Minibinder design against a DUF3291 protein

The target is a DUF3291 domain-containing protein from Microbacteriaceae.

Target sequence: MPGSPWTSVLELDPGHEYVVMATRFTVQSRRRLLGIMASTQQLWQSLPTTAGLAGHQFAVAPVRGTLSTLTAWRDRPSLDAFVRGPLHASLATDTRPLMQASRFVDWVTLGSDLPPTWRGADDRLDAA

Starting binder sequence: MSEEDEKRYEELKEKIKENLKKEGSKISDRSVRFLLIALKILKSAGYTVSDFEEFMKALSDNEDFKELYEKFKDDFEDFFN

Backbone model:
């Protein structure tokens, strides 16, 4: 199953440096995958109005029991505010009982190199 | 999702609920709700009906999801189109 198409929230500036964050959540069992997806619904609905978010996509691998996300942020303070915000905190609390593992990584890339690729994101997540 | 897609989603939801009630199905309300939320997320993200079919095949070891997909396959396909 391929990743979702990239969703642009802001017009990308090719010469601007964006912060990309990748996450990979591994569920305790495949049956819990729908529960994880249900827990993320509120997050997905809020992304178009999230300050500093330039774009996003996700990937579900139901056989492996993984949910992965990619987000691109205009700057580090915007990413930090999102991670520390109540929506992200609530999601972390709701999903923790369903998870076997989680990984996170971020890096800087130029707008001309967005959207990021899943191959590049997975390579970084594997090295984390 | 568009306003039209939201209306189509609610119509599908009601059709499934009425059919399961009429048949006296043992499928849990929780299973129905979780599957419909996943359907909405996948459609809104731009996934195809072929992607949804692959997703449901991977979940078919759960009897509720297997039965829901088998009973309403055509309705799910119509929702994506």
């Amino acid at each position: 199953m391929p990743g979702s198409p990239w969703t642009s929230v802001l017009e990308l500036d090719p010469g601007h440096e964006y912060v990309v964050m990748a996450t990979r959540f591994t569920v305790q069992s495949r049956r819990r995958l729908l529960g994880i997806m249900a827990s993320t619904q509120q997050l997905w609905q809020s992304l178009p109005t999230t300050a500093g978010l330039a774009g996003h996509q996700f990937a579900v691998a139901p056989v492996r029991g993984t949910l992965s996300t990619l987000t691109a942020w205009r700057d580090r303070p915007s990413l930090d505010a999102f991670v520390r915000g109540p929506l992200h905190a609530s999601l972390a609390t709701d999903t923790r009982p369903l998870m076997q593992a989680s990984r996170f990584v971020d890096w800087v890339t130029l707008g001309s190199d967005l959207p990021p690729t899943w191959r590049g994101a997975d390579d970084r997540l594997d090295a984390a | 999702m568009s306003e039209e897609d939201e209306k189509r989603y609610e119509e599908l939801k009601e059709k499934i609920k009425e059919n399961l009630k009429k048949e006296g199905s043992k499928i849990s309300d929780r299973s129905v709700r979780f599957l419909l939320i996943a359907l909405k997320i996948l459609k809104s993200a731009g996934y195809t009906v072929s992607d949804f079919e692959e997703f449901m095949k991977a979940l078919s070891d759960n009897e509720d999801f297997k039965e829901l997909y088998e009973k309403f396959k055509d309705d799910f396909e119509d929702f994506f189109n």

All structures and rankings here are computed predictions of the interface, and none has been tested by experiment.

1. With the starting binder as the template, the mutant L35Y, F55Q ranks far lower. No reliable pose is predicted. In the template, F55 on helix 3 lies against target M1, L33, L34, M37, V60 and P62, whereas L35 on helix 2 only grazes target L34. A polar amide is probably a poor match for that hydrophobic patch, although the tyrosine may also contribute.

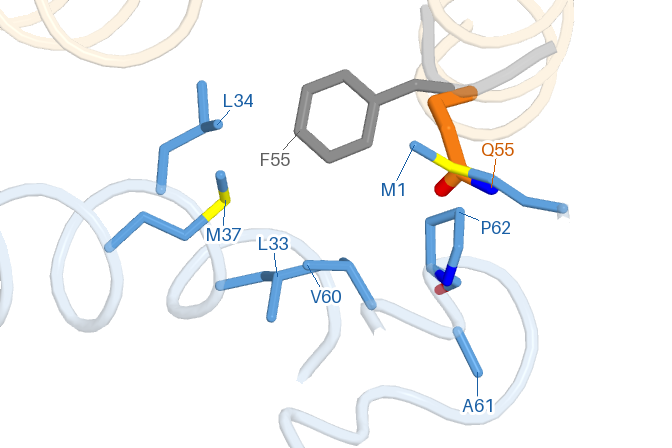
F55Q laid onto the template's pose near target L33, L34, M37, V60 and P62, with the old side chain gray, the new one orange and target residues blue. Each close-up shows one of several predicted models, with close polar atoms joined by dashes; only those that persist from model to model count as bonds in the text.

2. I41Y leaves the rank about the same. I41, on helix 2, packs against target M37, Q41, W44 and F58. The tyrosine, in a different pose, touches target P2, M37, V60 and P62 and hydrogen-bonds to the V60 backbone. One set of contacts seems to have been traded for another of similar value, and the template stays.

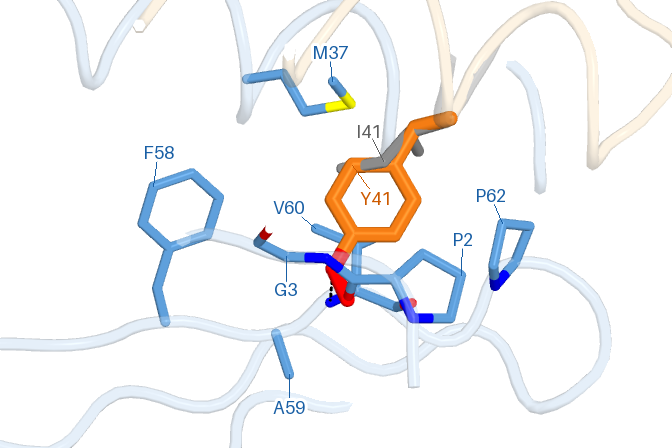
I41Y near target P2, M37, V60 and P62, with the old binder laid onto the new pose.

3. The mutant F34Y, F55L, A58Y ranks higher. On helix 2, Y34 keeps the phenylalanine's contacts with target L34, G35 and A38. On helix 3, the smaller L55 retains only target P62, while Y58 extends the alanine's reach from P62 to V63. Binder L42 also gains target F58, and binder I41 loses target Q41. A ring laid over proline and valine may make up for the smaller residue at 55, but no single mutation can be credited. All three enter the template.

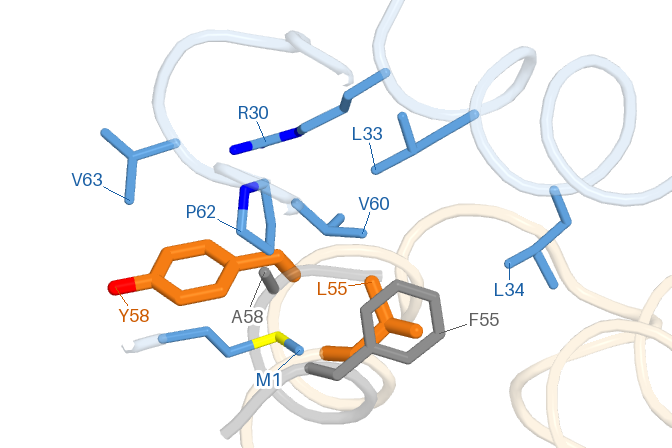
F55L and A58Y near target L33, L34, V60, P62 and V63.

4. Combining I37K, I41E and F65Y gives a far lower rank, with no dependable pose. In the template, I37 on helix 2 covers target A38 and Q41, I41 covers target M37, W44 and F58, and F65 on helix 4 meets target L34. The likeliest cost is putting two charges where isoleucines pack, since a charged group gives up favorable hydration when buried.

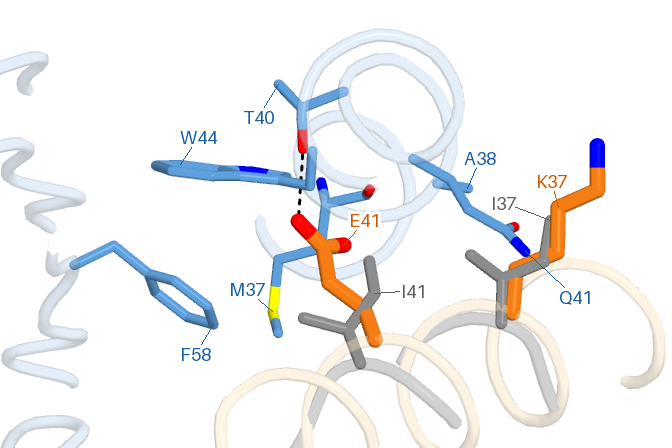
I41E and I37K near target M37, A38, Q41, W44 and F58.

5. L42F, L55Y and D61G together rank far lower. The mutant cannot be placed on the target with confidence. Template L42, on helix 2, fits against target M1, M37 and F58, L55 touches target P62, and the loop residue D61 only brushes target R30. Two added rings could crowd the interface, and glycine could loosen the loop, but these effects cannot be separated.

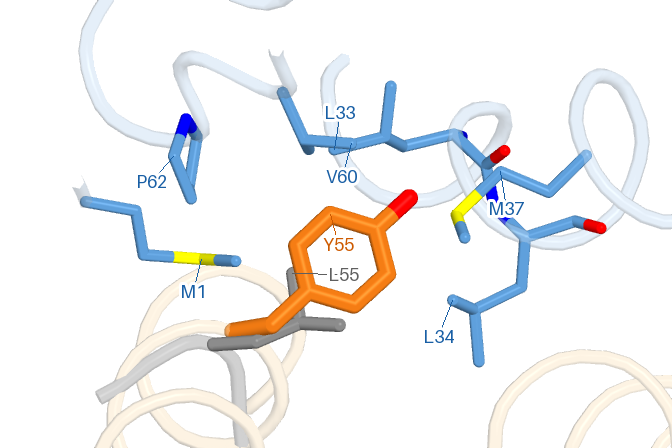
L55Y laid onto the template's pose near target L33, L34, M37, V60 and P62.

6. The mutant L35E, Y47H also ranks far lower and has no reliable pose. Y47, in the loop between helices 2 and 3, rests on target M1, G3, S4 and F58 and hydrogen-bonds to the backbone of P2, S4 and F58. Histidine is smaller and more polar, so it may fill this site poorly. Glutamate at 35 meanwhile brings a charge close to the nonpolar target L34.

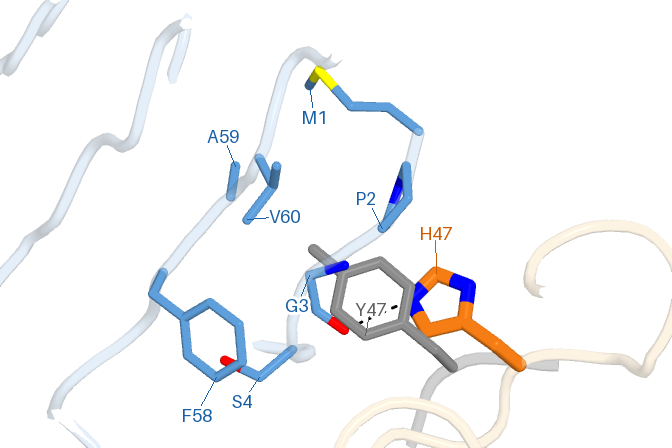
Y47H beside target M1 to S4 and F58.

7. With D51E, Y58D and D78E, the rank falls far below the template's. No convincing pose emerges. D51 on helix 3 touches target M1 and P2, and D78 on helix 4 has no consistent target contact; both mutations preserve the charge. Y58D is the more drastic change and the likelier cause, replacing the ring over target P62 and V63 with a short carboxylate.

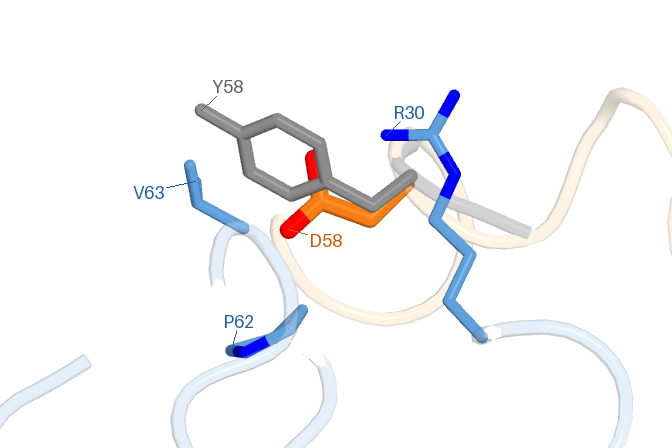
Y58D laid onto the template's pose near target R30, P62 and V63.

8. A45P with Y47R ranks far lower, again without a trustworthy pose. A45, on helix 2, packs against target F58, and proline there would remove a backbone hydrogen-bond donor and could distort the helix. Arginine at 47 puts a flexible, charged chain where a ring lay between target F58 and the target's N-terminus. Either could upset this part of the interface.

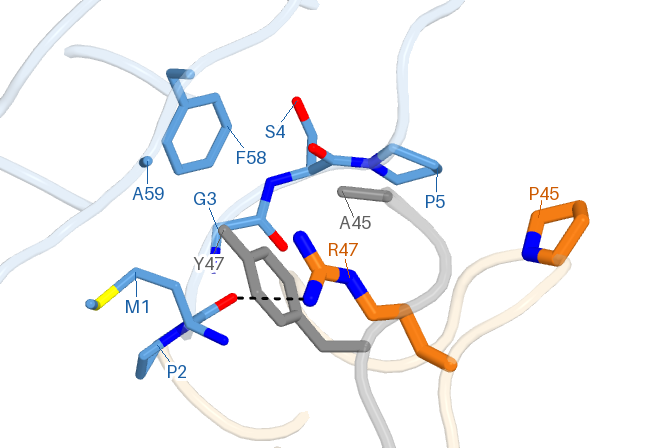
Y47R and A45P near target M1 to P5 and F58.

9. The mutant Y34D, I41M, L55F ranks lower. D34 keeps target G35 and A38 but loses L34, while M41 has the same partners as the isoleucine. F55 spreads over target L33, L34, M37, V60 and P62. Elsewhere, binder L35 gains target L34, binder L42 loses target F58, and Y47 exchanges its hydrogen bonds to the target S4 and F58 backbone for one to V60. Wider packing at 55 thus does not guarantee a better design; the new charge or the shifted contacts may outweigh it.

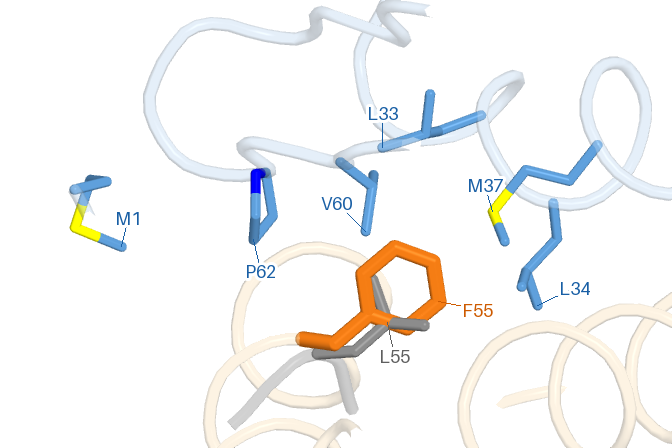
L55F near target L33, L34, M37, V60 and P62.

10. A far lower rank follows from L35I, L42H and Y47V, and the pose is uncertain. The first is a conservative change at a marginal contact. The others put a polar ring where leucine meets target M1, M37 and F58, and a short branched side chain where tyrosine spans the target's N-terminus and F58. Both plausibly weaken packing on the same patch.

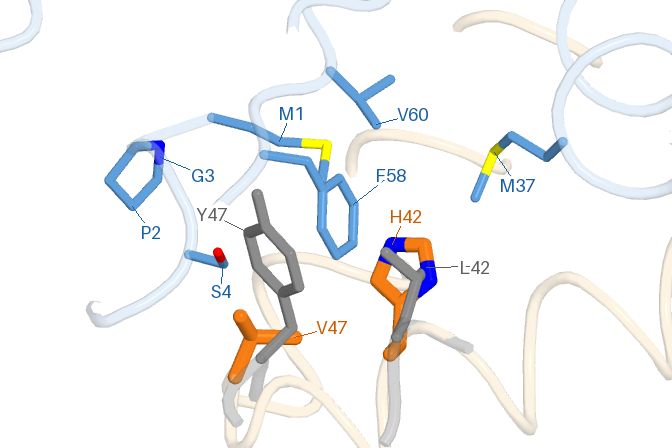
Y47V and L42H laid onto the template's pose near target M1 to S4, M37 and F58.

11. F80W ranks higher. Neither side chain at this helix 4 position makes steady contact with the target. The gains appear on helix 2, where binder S44 now hydrogen-bonds to target W44 and binder A45 packs against it. The larger ring may adjust the binder's own fold, but the contacts do not show how. W80 is carried forward.

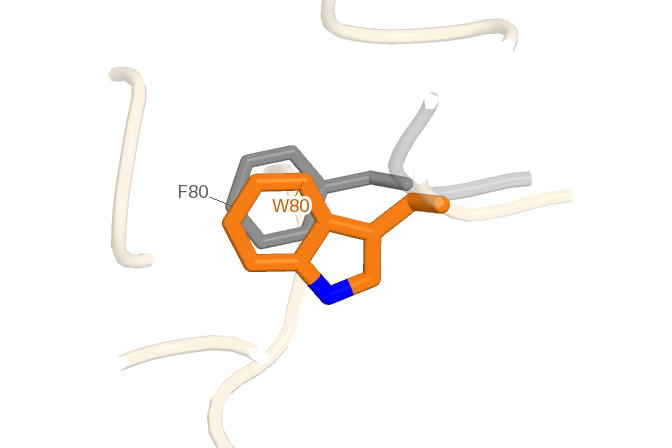
F80W, with no target residue near enough to be drawn.

12. The mutant L42S, E54V, Y58F ranks far lower. It has no well-defined pose. Serine offers little to replace L42's packing on target M37 and F58, and valine's side chain cannot hydrogen-bond to the target M1 backbone as E54 on helix 3 does. Template Y58 packs on target P62 and V63 and has a backbone hydrogen bond with target R30. Several interactions are at risk at once, so the cause remains open.

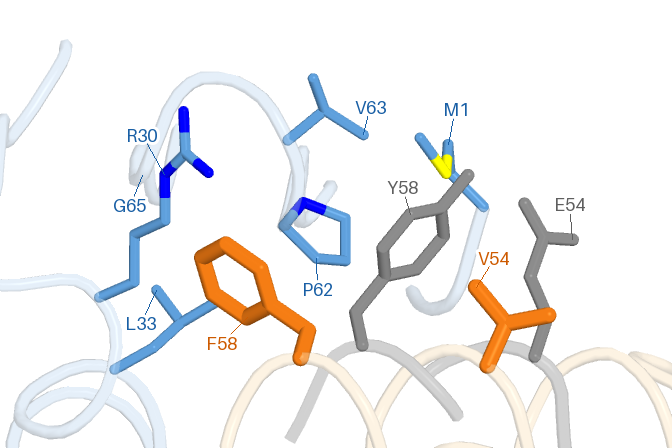
Y58F and E54V near target M1, R30, P62 and V63.

13. Pairing A38Q with Y58F ranks far lower as well. The binder adopts a different pose, in which its F58 leaves target P62 and V63 for R31, L34, G35 and A38. Binder A38, on helix 2, had packed against target M37, but the glutamine only skims target M37 and F58. The longer polar side chain may not fit the original arrangement, though loss of the tyrosine hydroxyl could also matter.

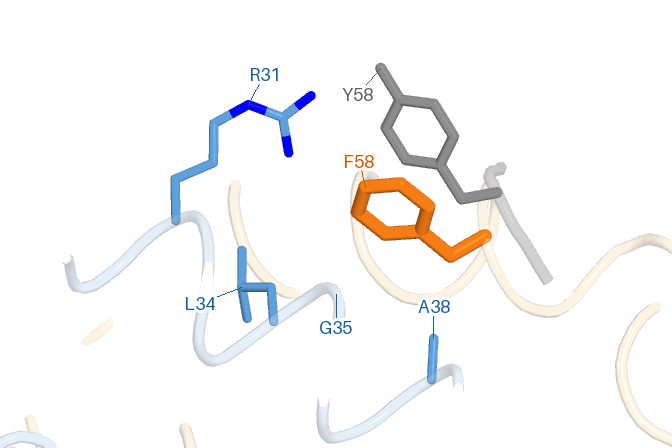
Y58F near target R31, L34, G35 and A38, with the old binder laid onto the new pose.

14. Y34N, Y47F and M56I yield a mutant that ranks higher. N34 still touches target L34, G35 and A38, so that contact needs no ring. F47 keeps its packing on target M1, G3, S4 and F58 while giving up the tyrosine's hydrogen bonds. I56, on helix 3, grazes target L34 as the methionine did, and binder L55 now packs against that residue. The contacts do not clearly explain the gain. All three mutations join the template.

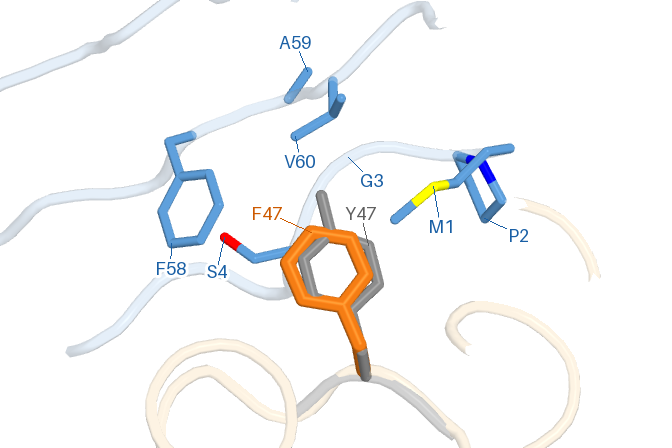
Y47F beside target M1 to S4 and F58.

15. The mutant N34Y, A38F, I41M ranks far lower. Y34 makes no steady target contact, F38 touches target L34 and M37 as the alanine did, and M41 loses target Q41 and F58 while gaining A38. Binder F47 and E54 pick up target P2, and F47 also reaches V60, but binder L42 loses target M37 and F58, and binder A45 loses target F58. Since tyrosine worked at 34 earlier, a reasonable inference is that the bulk at 38 pries helix 2 away.

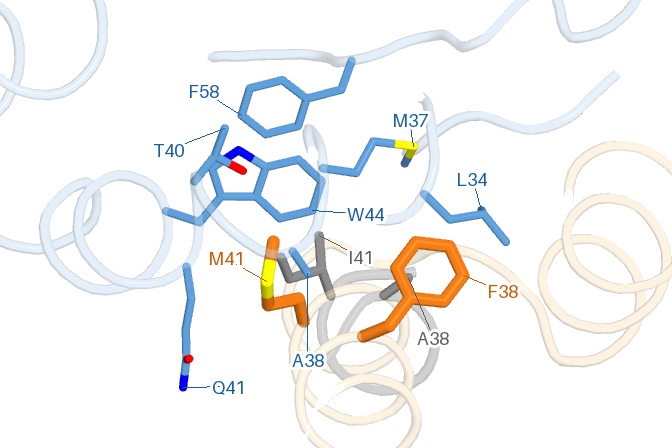
I41M and A38F near target L34, M37, Q41, W44 and F58.

16. F47Y alone ranks far lower. The ring keeps its partners and recovers hydrogen bonds to the backbone of target P2, S4 and F58. However, binder N34 loses target A38, binder A38 loses target M37, and binder E54 loses its packing on target M1. Satisfying the hydroxyl may shift the binder at the expense of packing elsewhere. Earlier templates accommodated tyrosine, but this one clearly favors phenylalanine.

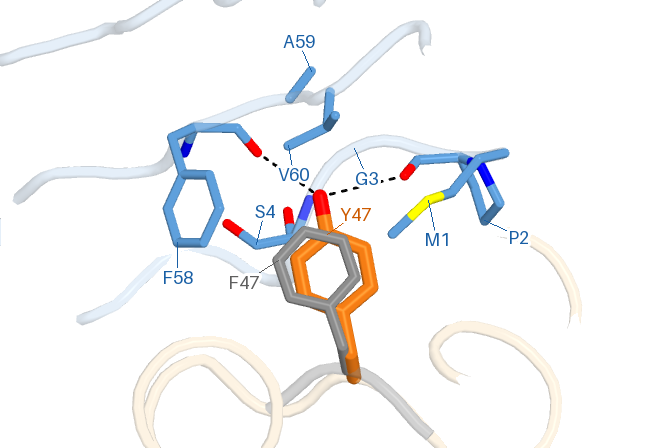
F47Y beside target M1 to S4 and F58.

17. S44Q together with F47Y also ranks far lower. Y47 forms the same backbone hydrogen bonds, and binder A38 again loses target M37. Where S44 hydrogen-bonded to target W44, Q44 makes no lasting contact. F47Y causes a large drop by itself, so this mutant says little about the glutamine.

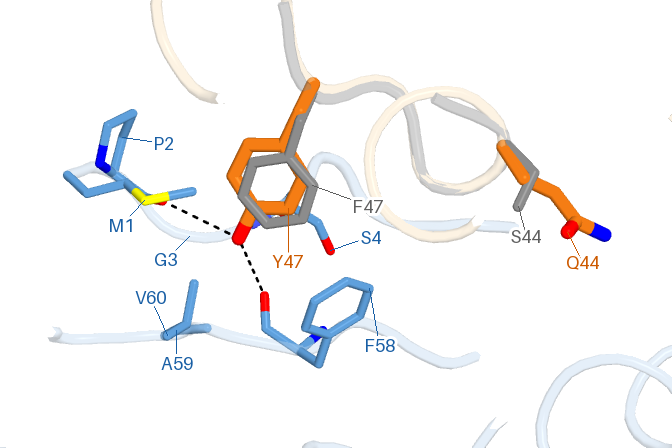
F47Y and S44Q, shown with target M1 to S4 and F58.

18. S44Q with F65Y ranks higher. With F47 in place, Q44 both hydrogen-bonds to target W44 and packs against it, as suits a longer side chain with a polar tip. Y65 preserves the phenylalanine's contact with target L34. The added packing at 44 is a plausible source of the gain, although neither mutation is tested alone. Both are kept.

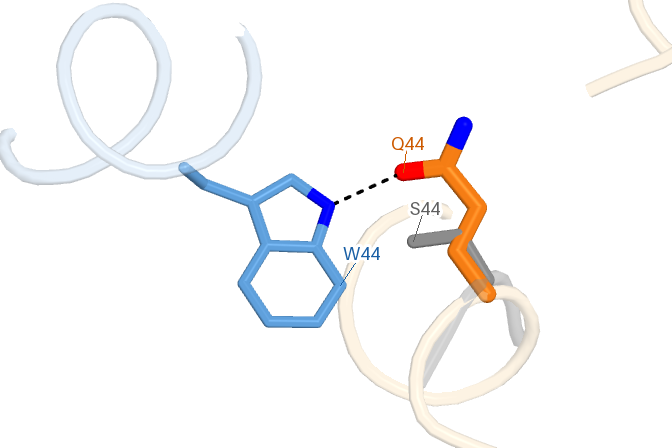
S44Q beside target W44.

Mutant 18 is the best design overall. It ranks far higher than the start, and its interface is predicted with confidence. It carries F34N, S44Q, Y47F, F55L, M56I, A58Y, F65Y and F80W.

Final binder sequence: MSEEDEKRYEELKEKIKENLKKEGSKISDRSVRNLLIALKILKQAGFTVSDFEELIKYLSDNEDYKELYEKFKDDFEDFWN

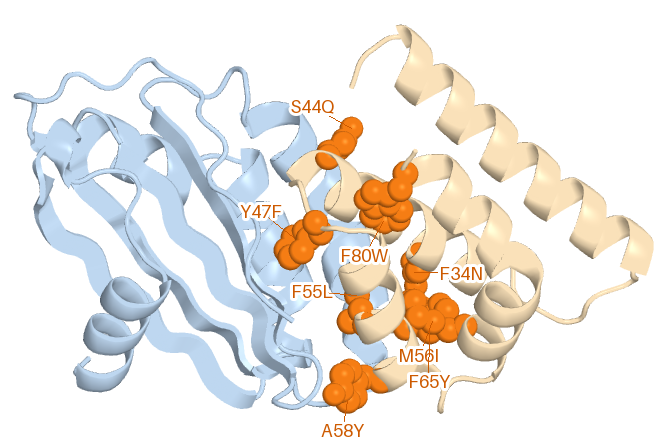
The final complex, with the target pale blue, the binder pale orange and side chains that differ from the start shown as orange spheres.

For this target, the predictions favor a largely nonpolar binding face. On binder helix 2, they favor aliphatic I37, I41 and L42 against target M37, A38, Q41, W44 and F58, with small alanines at 38 and 45. Neutral polar side chains suit position 34, beside target L34, G35 and A38, and position 44, where glutamine meets target W44. The best-supported choice is phenylalanine at 47, between the target's N-terminus and F58.

On binder helix 3, the favored design keeps D51 and E54 against the target's N-terminus, L55 and L59 against target L34, and Y58 over target P62 and V63. On helix 4, an aromatic residue at 65 meets target L34, and tryptophan at 80 appears to help indirectly.

The predictions argue against tyrosine at 47 in the final setting, even though it adds hydrogen bonds. Less firmly, because these mutations come in groups, they disfavor charges at 37, 41, 47 and 58, polar residues at 42 and 55, large side chains at 38, and proline at 45.